# Changes to a minibinder against a BsuPI domain protein

The target was the intracellular proteinase inhibitor BsuPI domain-containing protein from Bacillales.

Target sequence: MKWDGKVTVDVDQATFTFTVKNNSEQPIILEFPTSQSYDYSVYNAQGERVYHFSKGKMFLQALQYKTLNKGEQIQFESIWNYKTNEAERVPAGMYTVNAILTIRKINDTLVHSQPSTTFEFYIPAENTAFK

Starting minibinder sequence: NFLDGLSKNMSIDELIEKFEELVNILKGFVDEEDDKKLFDELMSSLKKNGYEPLSIAIKIIKILKRKVENGELPEEYLEAFIEFLKRLFIVNNQ

This is the structural model for those sequences.
Amino acid sequence: MKWDGKVTVDVDQATFTFTVKNNSEQPIILEFPTSQSYDYSVYNAQGERVYHFSKGKMFLQALQYKTLNKGEQIQFESIWNYKTNEAERVPAGMYTVNAILTIRKINDTLVHSQPSTTFEFYIPAENTAFK
Amino acid sequence: NFLDGLSKNMSIDELIEKFEELVNILKGFVDEEDDKKLFDELMSSLKKNGYEPLSIAIKIIKILKRKVENGELPEEYLEAFIEFLKRLFIVNNQ
Repeated sequence: MKWDGKVTVDVDQATFTFTVKNNSEQPIILEFPTSQSYDYSVYNAQGERVYHFSKGKMFLQALQYKTLNKGEQIQFESIWNYKTNEAERVPAGMYTVNAILTIRKINDTLVHSQPSTTFEFYIPAENTAFK
Repeated sequence: NFLDGLSKNMSIDELIEKFEELVNILKGFVDEEDDKKLFDELMSSLKKNGYEPLSIAIKIIKILKRKVENGELPEEYLEAFIEFLKRLFIVNNQ
């Protein structure tokens, strides 16, 4: 199983795409303990967290099951408007995303840890000339 | 009375169905279109994504509290709304 992330950067927002792929020969069944399928946090160059996706959200208390046959994948998309959880625009610069797949079980076996991926991207300066 | 009908043993699907019934009743007590839109957003997010911003729930609670204070809404409907939120959702504050 492979868990990856990528980003498309625009002036006003980043679009994150997270992908889970079954690169094994056998089917996998993913169990999620709530309606949440992923989480991510964004960190500035000083290592400080500036955004946490799941903070301030209520998730449905219902199990989810997702099945991936050989070579199948699921993609998740999240748009971030470059604002902290307190709605303050972050400055331009290098940022780091850490994203997790919020599964509890694979094929009815408890996972030891949730799959995690980390990647960097550059946030451009806010273009105030066109406001 | 929705409080009298609540059971600790209700399935999540039964809870969602009863919650929607309560939300539709509560919309009938609300006059402003912008306030009604909050109820629509709550149910749309639940059905589409299975999650919702806590801020929307807080805004709705404030509206309902004012209706109760003004004698326009029975207090038990506000209590039922809060109980449904507690039973349906988990909140991440990290």

Every structure and binding outcome here came from computation, not measurement.

## Step 1: N49E+Y51Q

On this prediction, N49E+Y51Q would make binding about the same as in the starting design. Binder position 49, in helix 2, only grazed target S35 with either side chain. In the following loop, binder Y51 had rested against target K57 and F59, whereas glutamine kept only the F59 contact. The aromatic ring therefore seemed dispensable in this pairing. The starting design remained the incumbent, the best design so far.

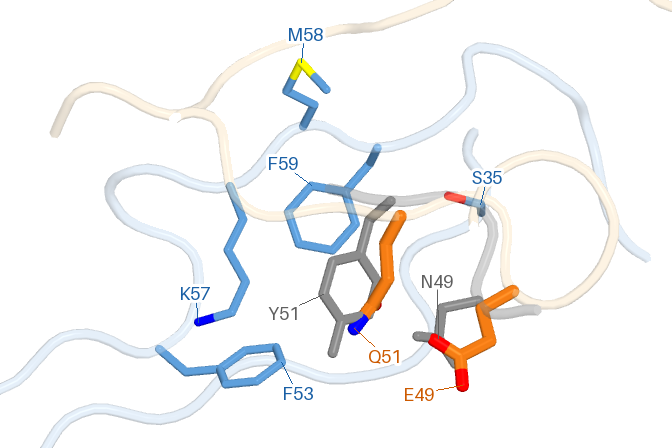
N49E+Y51Q with target S35, F53, K57, M58 and F59, showing old side chains in gray, new ones in orange and target residues in blue. Each close-up shows one of several predicted models, with close polar atoms joined by dashes; the discussion ignores those that don't recur across predictions.

## Step 2: N93D

Against the incumbent, the N93D variant tied on predicted affinity. Binder position 93 lay in the C-terminal loop, where neither asparagine nor aspartate made a consistent contact with the target. The added negative charge apparently found no partner, and it was not kept.

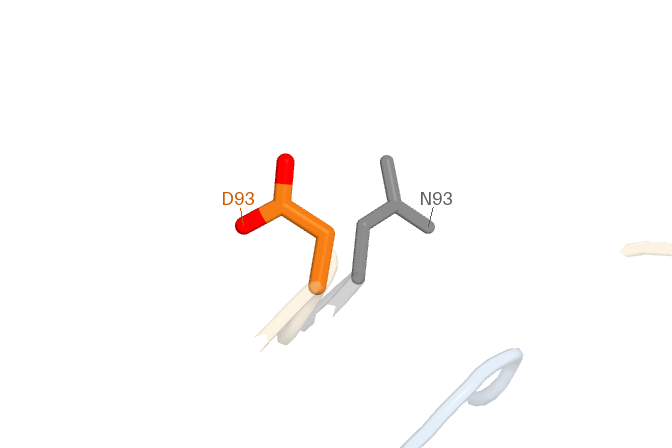
N93D on the binder, with no target residue near enough to be drawn.

## Step 3: E52D+I90F

The E52D+I90F variant showed far poorer predicted binding. Binder loop residue E52 had lain against target M58 and shared a backbone hydrogen bond with it. I90, in the binder's strand, had made a similar bond with target F59 while touching F59 and Q61. The variant could not be placed reliably on the target, so its contacts were unknown. A shorter acid at 52, a bulky ring at 90 or both may have disturbed the backbone pairing, and neither was kept.

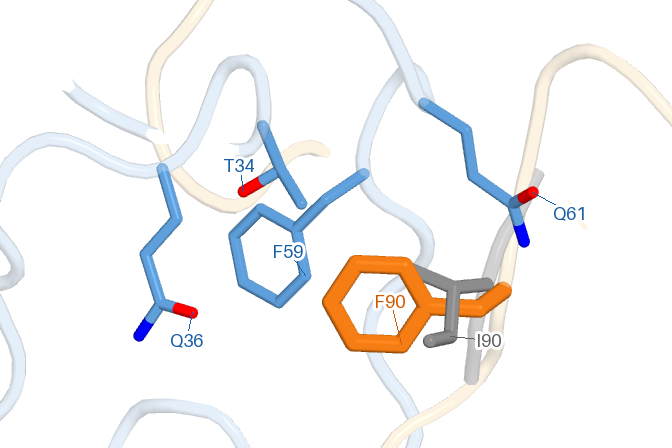
I90F with target T34, Q36, F59 and Q61.

## Step 4: G50Y

As a variant of the incumbent, G50Y was predicted to be an equally effective binder. The backbone of binder loop residue G50 had hydrogen-bonded to target S35 and L60, and tyrosine retained only the S35 bond. Elsewhere, binder I12 gained contacts with target S35 and Q64, and binder L54 with target G56. Binder K86 lost its backbone bond to target Q61, and binder L88 lost touch with target L60. These gains and losses may have offset each other. Glycine stayed.

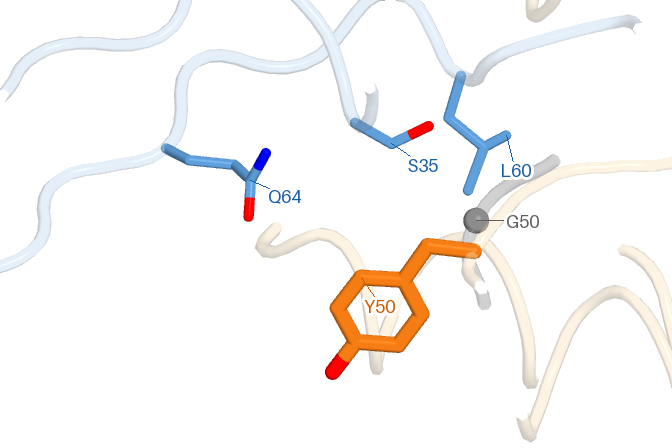
G50Y with target S35, L60 and Q64.

## Step 5: F89M

On this prediction, F89M would make binding far weaker. In the binder's strand, F89 had nestled against target M58, F59 and L60, with its backbone bonded to target Q61. Methionine left no dependable model of the complex. Although also hydrophobic, it is more flexible and lacks a flat ring, so this design may have relied on phenylalanine's shape to seat the target's nonpolar stretch. The change was dropped.

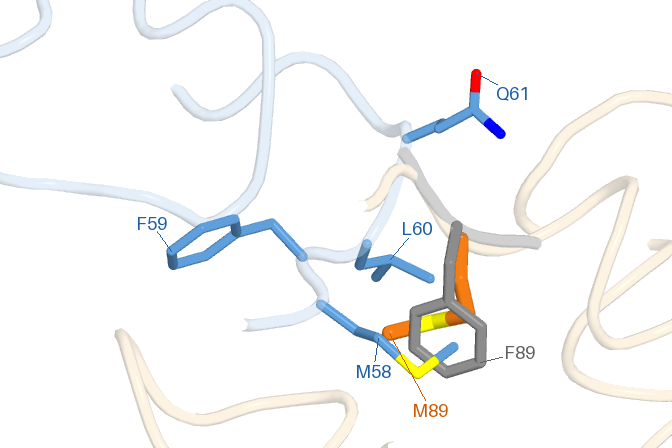
F89M with target M58, F59, L60 and Q61.

## Step 6: I12V

Against the incumbent, the I12V variant tied on computed affinity. Binder position 12, in helix 1, touched target A62 before and after, suggesting that this contact did not need isoleucine's extra carbon. The backbone bond from binder K86 to target Q61 disappeared without evident cost. I12 was retained.

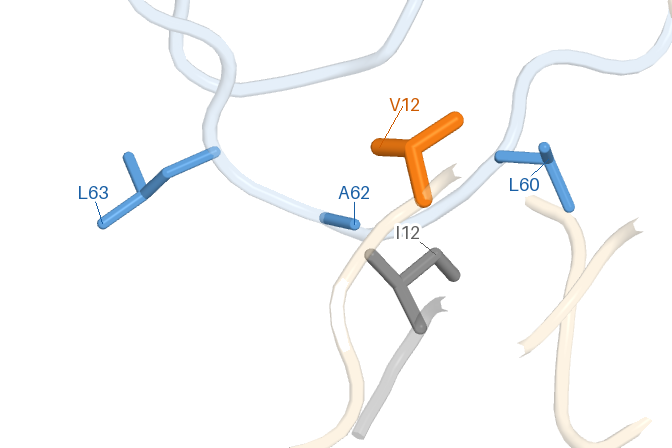
I12V with target L60, A62 and L63, the old binder overlaid on the new pose.

## Step 7: F89Q+I90M

The F89Q+I90M variant showed much poorer binding in the prediction. These neighbors in the binder's strand had together covered target M58 through Q61, and no trustworthy arrangement emerged once they were replaced. Glutamine would bring a polar amide to a hydrophobic surface, while methionine lacks the beta branching that suits isoleucine to a strand. Either could have contributed, and both were discarded.

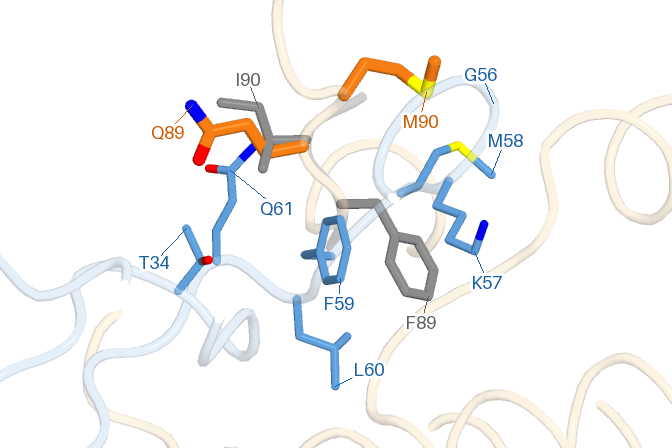
F89Q+I90M with target T34 and the stretch from G56 to Q61.

## Step 8: G50S+F89Q

Compared with the incumbent, G50S+F89Q was a far weaker predicted binder. Binder G50 had offered backbone bonds to target S35 and L60, and binder F89 had covered target M58 to L60. The variant's position was too uncertain to assign new contacts. Because position 50 had tolerated tyrosine, F89Q was the likelier cause, although it was not tested alone. The incumbent was unchanged.

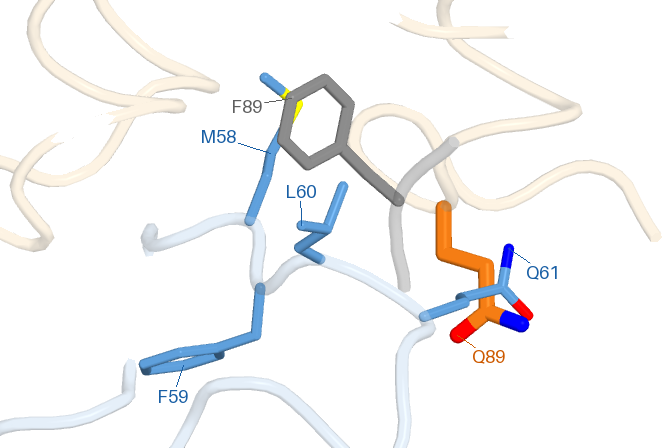
F89Q with target M58, F59, L60 and Q61, the variant overlaid on the earlier design's pose.

## Step 9: L6I+I90V

On this prediction, L6I+I90V would make binding stronger. Binder loop position 6 had no persistent target contact before or after. In the strand, V90 preserved the backbone bond and packing with target F59, and touched target T34 in place of Q61. Binder L88 lost its contact with target L60.

Valine keeps isoleucine's beta branching with less bulk and may have fitted this surface more easily, but an indirect effect of L6I through the binder's fold could not be excluded. The variant became the incumbent, carrying both changes forward.

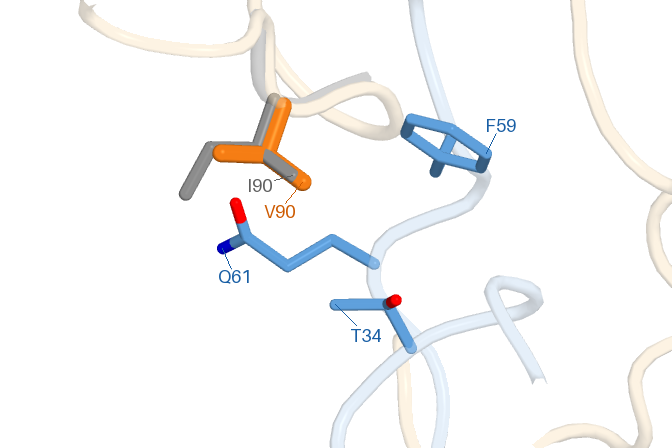
I90V with target T34, F59 and Q61.

## Step 10: V90F

Against the new incumbent, the V90F variant lost on predicted affinity. Phenylalanine maintained the binder strand's backbone bond to target F59, but it lay against target Q61 and gave up valine's packing with T34 and F59. This suggested that the site suited a compact side chain better than a large ring, consistent with step 3. V90 stayed.

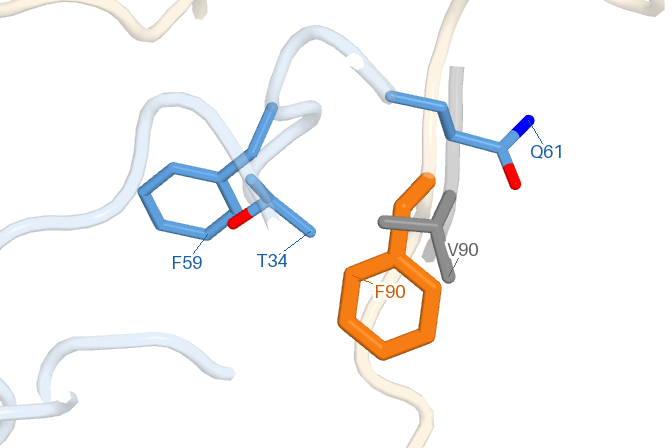
V90F with target T34, F59 and Q61.

## Step 11: K8F

The K8F variant showed poorer computed binding. In the incumbent, binder loop residue K8 had leaned against target Q61, whereas phenylalanine found no lasting contact. A backbone bond from binder R87 to target Q61 appeared but evidently did not compensate. Flexible, charged lysine may have suited this polar neighbor better than an aromatic ring did, and it was retained.

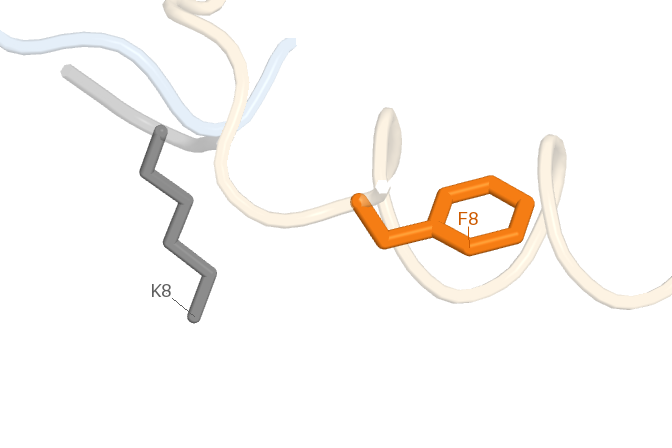
K8F with the old binder overlaid on the new pose and no target residue near enough to be drawn.

## Step 12: E52M

As a variant of the incumbent, E52M was predicted to be a stronger binder. At this binder loop position, both residues shared a backbone hydrogen bond with target M58 and rested against it, so the contacts alone did not explain the gain. Plausibly, a nonpolar side chain was a better neighbor for the target's methionine than a carboxylate, which is costly to shield from water. E52M joined L6I and I90V in the incumbent.

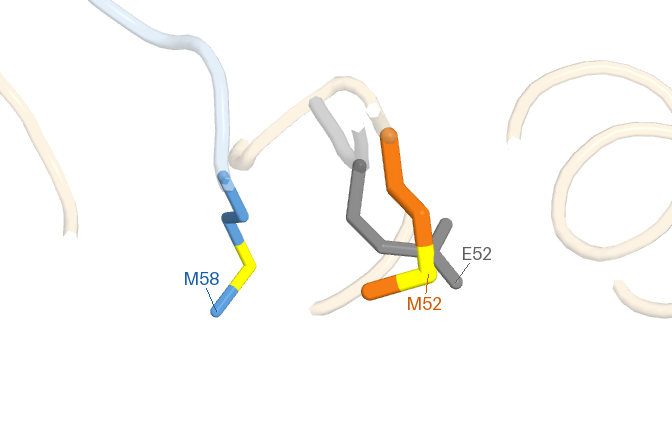
E52M with target M58.

## Step 13: Y51E+F89M

On this prediction, Y51E+F89M would leave binding essentially as it was. Binder Y51 had touched target F53, K57 and F59. Glutamate gave up F53, kept the other two and formed a salt bridge with K57. In the binder's strand, M89 covered target M58, F59 and L60 as phenylalanine had. Binder F84 gained contact with target L60, while binder N92 lost its backbone bond to target G56.

F89M alone had been very damaging in step 5. The salt bridge, the changes adopted since then or both may have made it tolerable here. The pair was not carried forward.

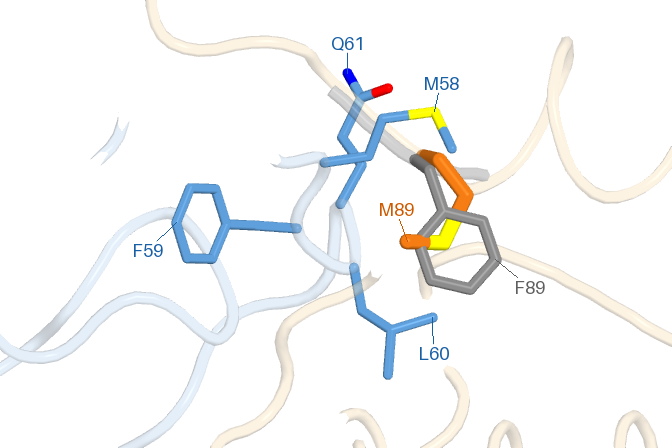
F89M with target M58, F59, L60 and Q61.

## Step 14: V90I+N93F

Against the incumbent, the V90I+N93F variant tied on modelled affinity. By this point binder V90 touched target F59 and Q61, and isoleucine reproduced those contacts and the backbone bond to F59. Binder position 93 merely brushed target K55 with either residue. Restoring isoleucine had no evident cost in this pairing, another reason not to credit step 9 to valine alone. Neither change was kept.

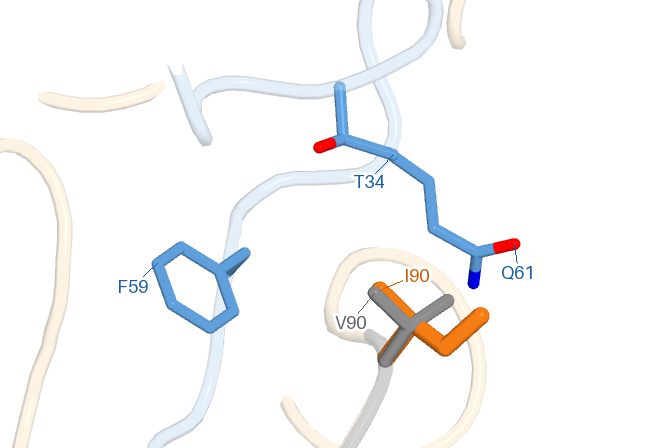
V90I with target T34, F59 and Q61.

## Step 15: M52V+Q94N

The M52V+Q94N variant showed roughly unchanged predicted binding. Binder V52 kept both the backbone bond and the packing with target M58, suggesting that a smaller nonpolar residue could also serve. At the binder's C terminus, the backbone bond from position 94 moved from target R49 to target H52. The incumbent stood.

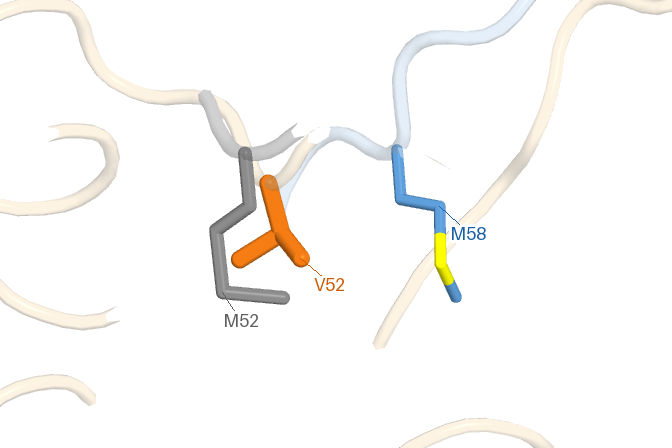
M52V with target M58.

## Step 16: Q94N

As a variant of the incumbent, Q94N was an equally effective binder in the prediction. The backbone of the binder's last residue kept its bond to target R49 and added one to target H52. The extra bond brought no evident benefit, perhaps because chain ends are mobile and exposed to water. The tie also suggested that M52V had been close to neutral in step 15. Q94 was retained.

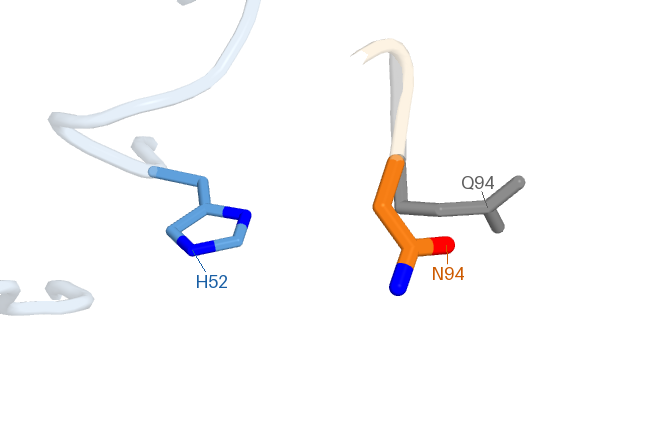
Q94N with target H52.

## The final design

The best design was the incumbent from step 12, carrying L6I+E52M+I90V. It was predicted to bind far better than the starting design, and its interface was modelled with confidence.

Final sequence: NFLDGISKNMSIDELIEKFEELVNILKGFVDEEDDKKLFDELMSSLKKNGYMPLSIAIKIIKILKRKVENGELPEEYLEAFIEFLKRLFVVNNQ

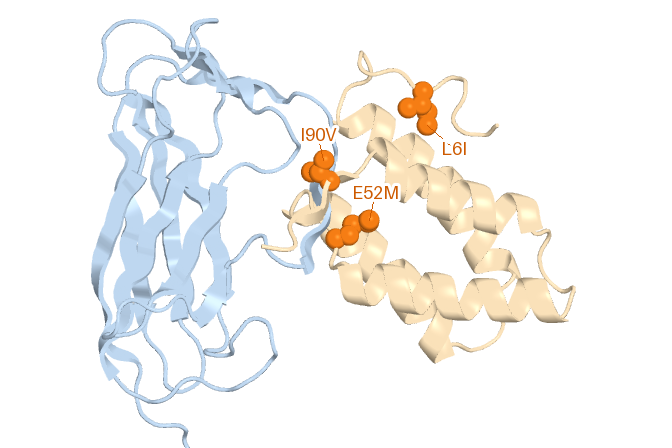
The whole final complex, with the target in pale blue, the binder in pale orange and side chains that differ from the start as orange spheres.

## What the target wanted from a binder

The predictions favored a binder that paired with the target's backbone from G56 to Q61 and covered its hydrophobic M58, F59 and L60. Binder M52, L54, L88, V90 and N92 supplied the backbone pairing. Binder M52, L54, L85 and V91 surrounded target M58, binder Y51 and V90 met target F59, and binder L15, I16 and L46 met target L60. Binder F89 spanned all three.

Among the binder side chains tried, the predictions favored phenylalanine at 89, compact valine or isoleucine at 90, nonpolar methionine or valine at 52, and lysine over phenylalanine at 8. They argued against phenylalanine at 90 and against both combinations containing glutamine at 89, while methionine at 89 depended on its context. Binder positions 12, 49, 51, 93 and 94 accepted the substitutions tried, as 50 accepted tyrosine, without a predicted gain.